# Side-chain substitutions in a minibinder against a UPF0235 protein

A site that mixes nonpolar and charged groups poses a problem of balance: a binder must shield hydrocarbon from water without stranding polar atoms. The site examined here, on the UPF0235 protein HOK11_00330 from Alphaproteobacteria, comprised a largely helical surface and neighbouring loops, with proline, leucine and methionine lying among acidic residues. All structures and binding changes described are computational predictions rather than observations.

Target sequence: MGVDRPWEVHKDGIRLRLRVTPRARHNAINGILDASAETGGPALKVSVTAPPADGKANAAVLALLAKALHVPKSSLSVIAGAAGRNKLIHIPGDGPTLIPMLEALVDEEAGSTAPKRGNERAKK

Starting minibinder, 87 residues: SELEIGEGLLGELAAKLEAYKEIVRREGPKQAKKALIRAFQAVQALRAELEKNVKSEAIREKIMNEAKALFYNFYLFLKEEKRKARQ

Predicted starting complex, target first:
Amino acid sequence: MGVDRPWEVHKDGIRLRLRVTPRARHNAINGILDASAETGGPALKVSVTAPPADGKANAAVLALLAKALHVPKSSLSVIAGAAGRNKLIHIPGDGPTLIPMLEALVDEEAGSTAPKRGNERAKK
Amino acid sequence: SELEIGEGLLGELAAKLEAYKEIVRREGPKQAKKALIRAFQAVQALRAELEKNVKSEAIREKIMNEAKALFYNFYLFLKEEKRKARQ
Repeated sequence: MGVDRPWEVHKDGIRLRLRVTPRARHNAINGILDASAETGGPALKVSVTAPPADGKANAAVLALLAKALHVPKSSLSVIAGAAGRNKLIHIPGDGPTLIPMLEALVDEEAGSTAPKRGNERAKK
Repeated sequence: SELEIGEGLLGELAAKLEAYKEIVRREGPKQAKKALIRAFQAVQALRAELEKNVKSEAIREKIMNEAKALFYNFYLFLKEEKRKARQ
């Protein structure tokens, strides 16, 4: 039934499933993790340099997403999995408008399936 | 009328999106991310103007649905430009 994406449209916005790696070398969005029993569905892989303690990883995750989606950080919230690596994020707003932004985000990573690095021909 | 105000705002959005397309066509797909962000911000600005100037929820919803379609088609345009550049 449709595309296997880490997000679902709800009446108040979008629910985005994440798999978070704290204490990483860089803050980054690292593509889609295929669905598993652990995640309950596909998840967007996210790395943050922040430690997992005291909500620091959560704050860093929200900051990274807000920057990537060009939405206010204060509008985002962790609605499930605050203490774990598998988190559910609420992105308020107009779902249909947010979907192209989310698709573009994943397409930038899915570009790793394109010969981006291996070709160096970036231009014609 | 409120519908005329909404349609005017929608026309302004469409014109911006066409201008952004021209930049991407001229300067290449390296401009696509910037163009998408600007298009998204233009849609959000339209929403804000509707909330300010159009009290009818039905008219606001109608105009926003059309704006969403324009934005989605703009996104598809950007994807195609990036695809062509990878050939």

The binder met the target through its second and third helices. Each mutant was made from, and compared with, the best design so far.

## F40M

Binder F40, on helix 2, lay against target H70, V71, T97 and M101. Our model estimated that substituting methionine greatly diminished binding. No reliable complex emerged, so the cause was uncertain, although a flexible thioether may have covered this patch less well than the ring.

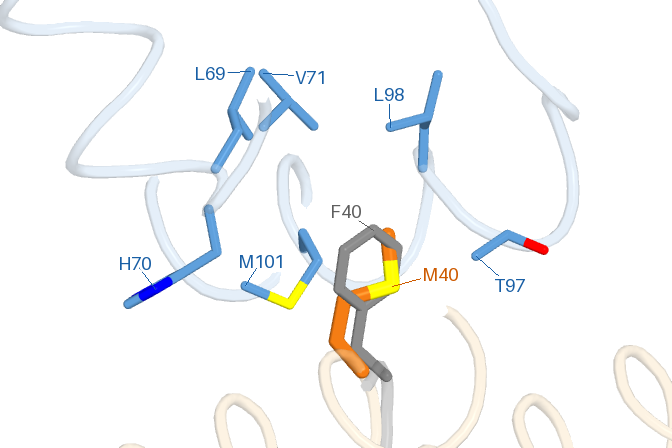
F40M near target H70, V71, T97 and M101, with the old side chain gray, the new one orange and target residues blue. The close-ups each come from a single predicted structure, whose polar contacts are dashed; the discussion ignores those that don't recur across predictions.

## L36F and F40Y

This mutant enlarged two helix 2 residues: L36, which touched target M101, and F40 beside it. The pair, when placed in the starting design, shifted predicted binding very unfavorably. The model could not position the binder with confidence. Crowding or a poorly accommodated hydroxyl was plausible, but the substitutions could not be judged separately.

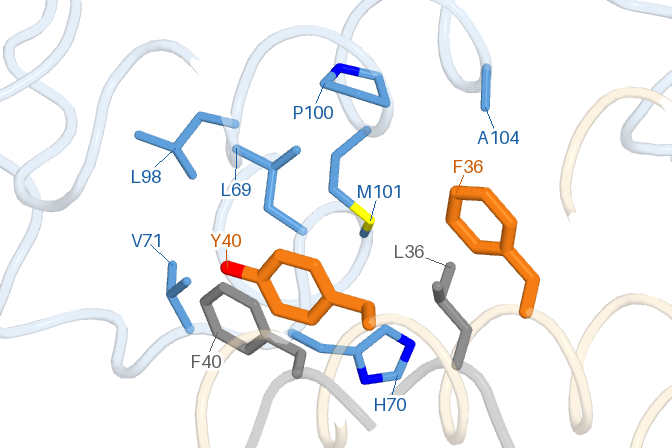
L36F and F40Y near target H70, V71 and M101.

## K33F and I37V

On helix 2, K33 formed a salt bridge with target E108, and I37 touched target H70. Variant K33F/I37V behaved as an improved binder in the prediction. V37 retained the H70 contact, while F33 gave up the salt bridge and rested on target A104 and L105. Burying nonpolar surface may have been worth more than an exposed ion pair, although neither substitution was tested alone. Both were carried forward.

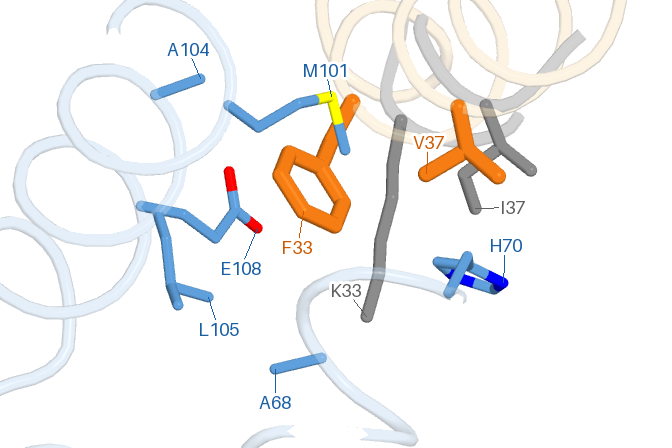
K33F and I37V near target H70, A104, L105 and E108.

## L36A and Y75D

Binder L36 contacted target M101, while Y75, on helix 3, lay against target P100 and E103. Our model estimated that L36A with Y75D sharply diminished binding, and it found no dependable arrangement of the chains. Both substitutions removed nonpolar bulk, and the aspartate might also have been repelled by E103; either could have been responsible.

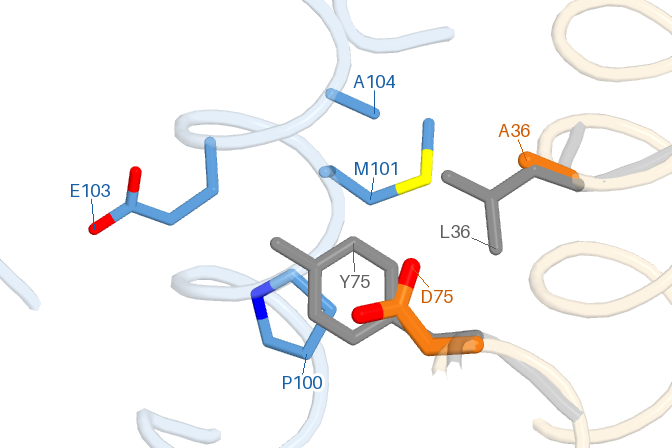
L36A and Y75D, laid onto the earlier design's pose, near target P100, M101 and E103.

## F40G and R47Y

Binder F40 now covered target V71, T97, L98 and M101, and R47, further along helix 2, grazed target D94. F40G and R47Y, when placed in the best design so far, shifted computed binding very unfavorably. The binding mode was unresolved. Glycine could have left a cavity and destabilized the helix, but the tyrosine may also have contributed.

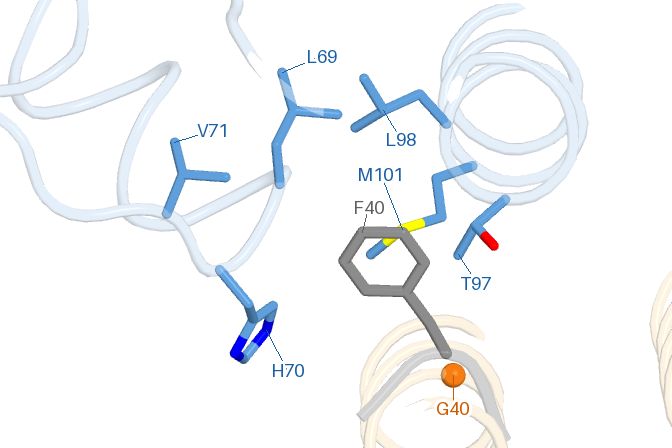
F40G near target V71, T97, L98 and M101.

## F40R

The same ring, over target V71, T97, L98 and M101, was next exchanged for arginine. Variant F40R behaved as an improved binder in the model. R40 lost V71 but kept the other contacts and formed a hydrogen bond to T97. Its long aliphatic stem apparently preserved nonpolar packing while its tip added a polar interaction. The substitution was retained.

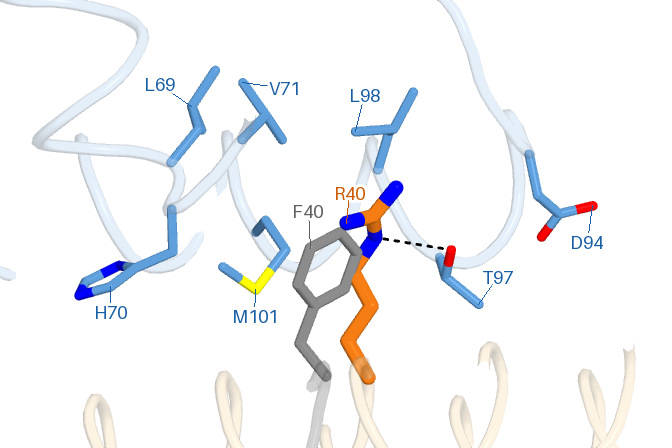
F40R near target V71, T97, L98 and M101.

## R40H

Histidine then replaced binder R40, which hydrogen-bonded to target T97 and touched L98 and M101. Our model estimated that R40H greatly diminished binding. H40 still met T97 and M101, but the hydrogen bond and L98 contact disappeared, and binder K68 left target P96. The shorter side chain probably lacked the necessary reach.

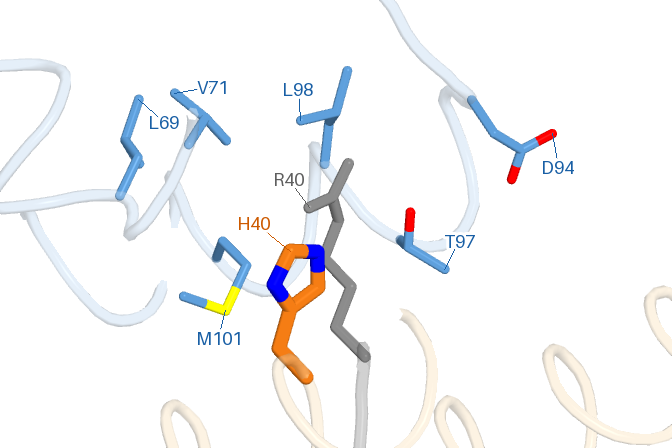
R40H near target T97, L98 and M101.

## R40W

Tryptophan offered a larger ring in place of R40 and its contacts with target T97, L98 and M101. R40W, when placed in the best design so far, shifted predicted binding very unfavorably. W40 touched all three residues but made no hydrogen bond; the binder moved, and its K68 lost target P96. The rigid indole seemed to fit only at the expense of the surrounding interface.

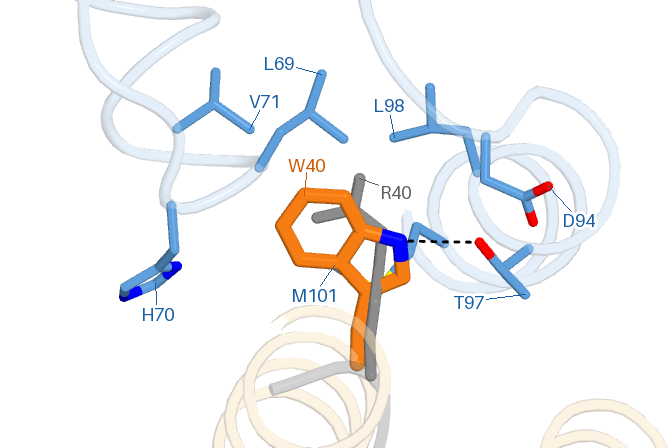
R40W near target T97, L98 and M101.

## F33I

Binder F33 rested on target M101, A104 and L105. With isoleucine there, the variant behaved as a severely compromised binder in the prediction. I33 only brushed target A104 and E108, and binder K68 lost its packing against target D94. Hydrophobicity alone was evidently insufficient: the shorter, branched side chain probably could not span the patch.

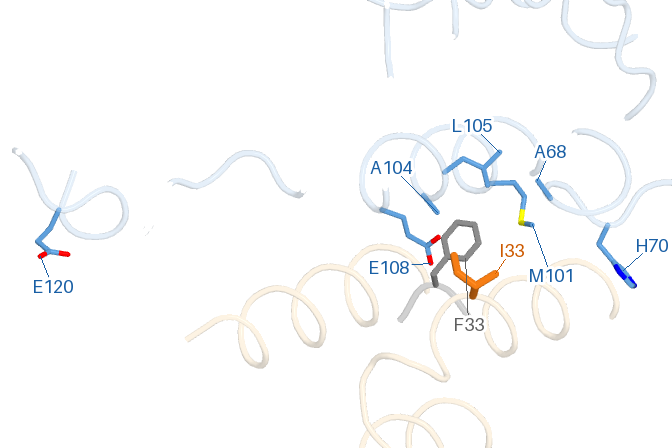
F33I near target M101, A104, L105 and E108.

## R47N

Binder R47 had only marginal contact with target D94. Our model estimated that R47N left binding essentially unchanged. N47 made no persistent target contact, suggesting that the arginine had contributed little. The substitution was not kept.

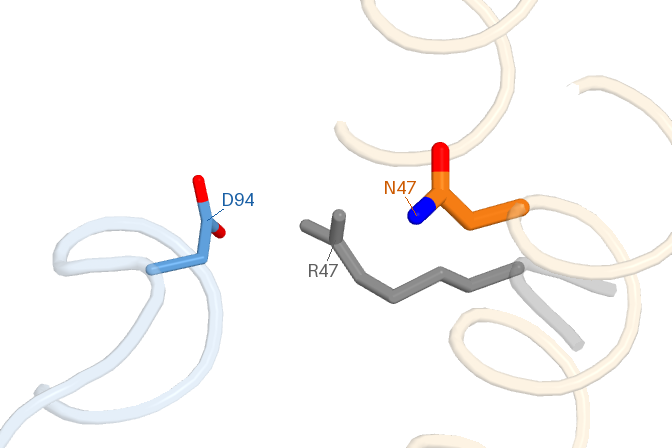
R47N near target D94.

## F71L

Binder F71, on helix 3, lay over target T97 and P100. F71L, when placed in the best design so far, shifted modelled binding unfavorably. L71 kept both partners, but other contacts rearranged. Binder L36 gained target P100, binder R40 bonded to the target T97 backbone, and binder Y75 reached target A104. Meanwhile, binder K68 lost its packing on target D94, and binder K82 its salt bridge with target D107. This mixed exchange did not clearly explain the decline, though a flat ring may suit proline better.

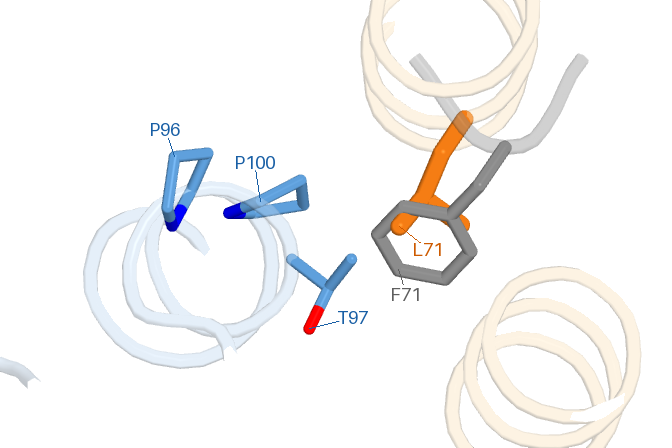
F71L near target T97 and P100.

## G6A

Binder G6, on helix 1, had no lasting contact with the target. Variant G6A behaved, in the model, about as well as the best design so far. Alanine likewise stayed clear of the interface, and any gain in helix stability went unregistered. Glycine was kept.

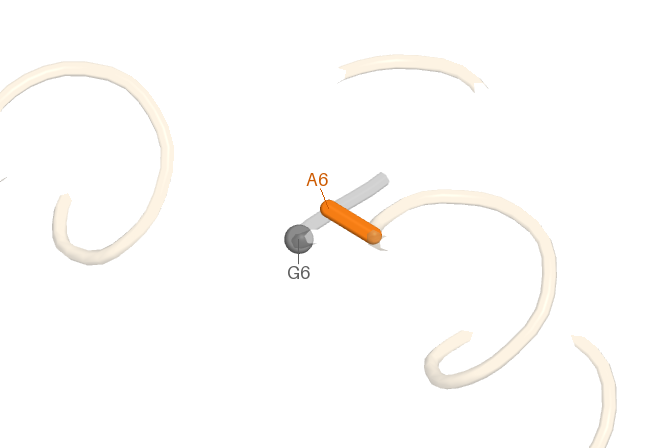
G6A, with no target residue close enough to be drawn.

## L36F

Binder L36, against target M101, was now changed to phenylalanine alone. Our model estimated that L36F greatly diminished binding, and no trustworthy complex was obtained. Together with the earlier double mutants, this suggested a space suited to leucine, although it did not clear F40Y of a part in the earlier loss.

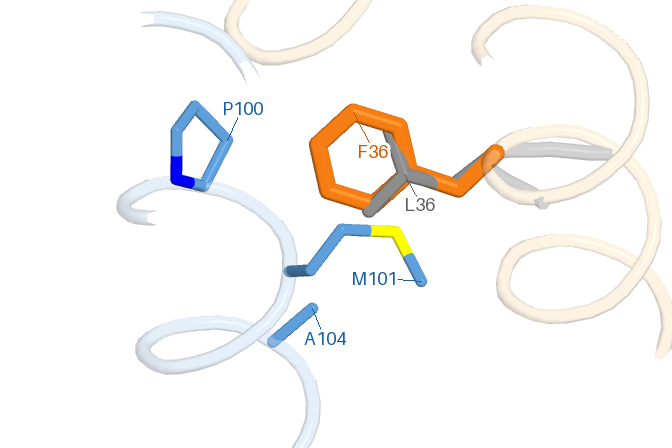
L36F, laid onto the earlier design's pose, near target P100, M101 and A104.

## F71K

Lysine replaced the binder F71 ring that covered target T97 and P100. F71K, when placed in the best design so far, shifted predicted binding very unfavorably, leaving the binder's placement uncertain. Leucine had cost less, so burying a charge probably compounded the loss of the ring.

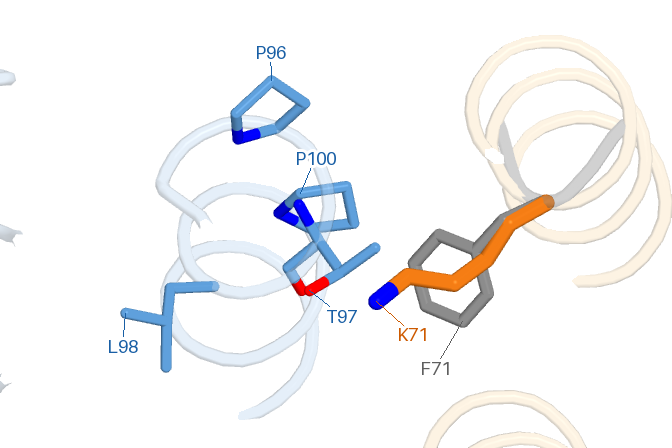
F71K, laid onto the earlier design's pose, near target P96, T97 and P100.

## E18L and R40Q

Binder E18, on helix 1, made no steady target contact, whereas R40 engaged target T97, L98 and M101. Variant E18L/R40Q behaved as a severely compromised binder in the prediction. L18 remained off the interface. Q40 touched T97 and M101 but, like histidine, lost L98 and the hydrogen bond. Binder V37 gained target M101, while binder K68 lost its packing on target D94. Glutamine's shorter reach was the likelier cause, although it was not isolated.

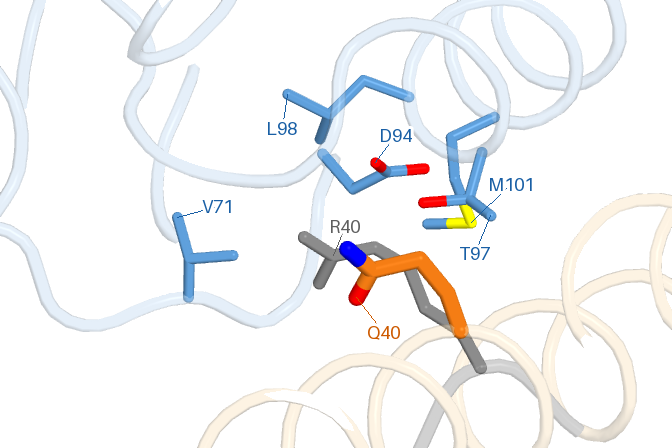
R40Q near target T97, L98 and M101.

## K68F

Binder K68, on helix 3, touched target D94 and P96 and formed a salt bridge with D94. Our model estimated that K68F greatly boosted binding. F68 sacrificed the salt bridge but kept both contacts and added target T97. A ring covering proline and threonine probably buried more nonpolar surface than the flexible lysine had. The substitution was retained.

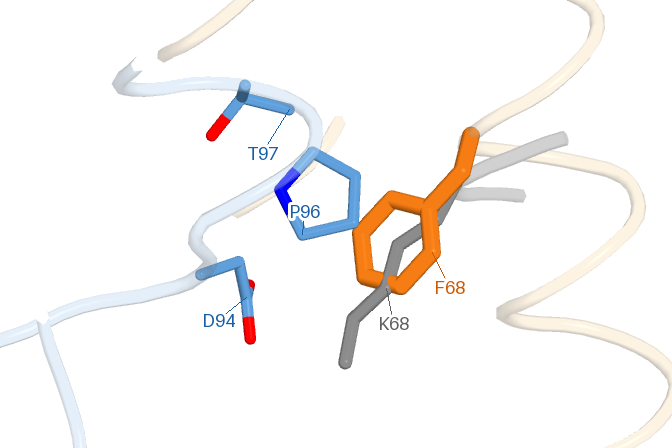
K68F near target D94, P96 and T97.

## The final design and the preferences of the site

The best design overall carried K33F, I37V, F40R and K68F. Its interface was modelled with confidence, and its predicted binding far exceeded that of the start.

Final sequence: SELEIGEGLLGELAAKLEAYKEIVRREGPKQAFKALVRARQAVQALRAELEKNVKSEAIREKIMNEAFALFYNFYLFLKEEKRKARQ

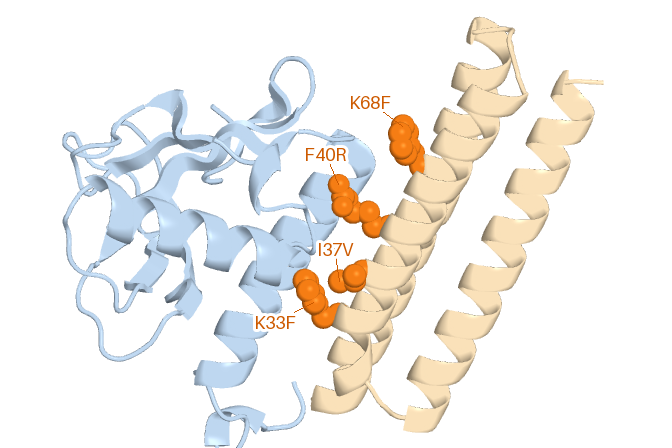
The final complex, with the target pale blue, the binder pale orange and side chains differing from the start as orange spheres.

The predictions favored a mainly nonpolar face along the target helix, with phenylalanine at three binder positions: 68 over target D94, P96 and T97; 71 over T97 and P100; and 33 over M101, A104, L105 and E108. Between them, binder position 40 was best served by arginine, long enough to lie along target L98 and M101 while hydrogen-bonding to T97. Binder L36 against target M101, V37 against H70 and M101, and Y75 against P100 completed the face, though the last two were never varied alone.

Charges remained at the rim, where binder R47 paired with target D94, binder K82 with D107 and E108, and binder R86 with D107. The R47 contact had appeared dispensable, and the better designs had given up the lysine salt bridges at 33 and 68. The predictions argued against phenylalanine at binder position 36, isoleucine at 33, leucine or especially lysine at 71, and methionine, histidine, tryptophan or probably glutamine at 40.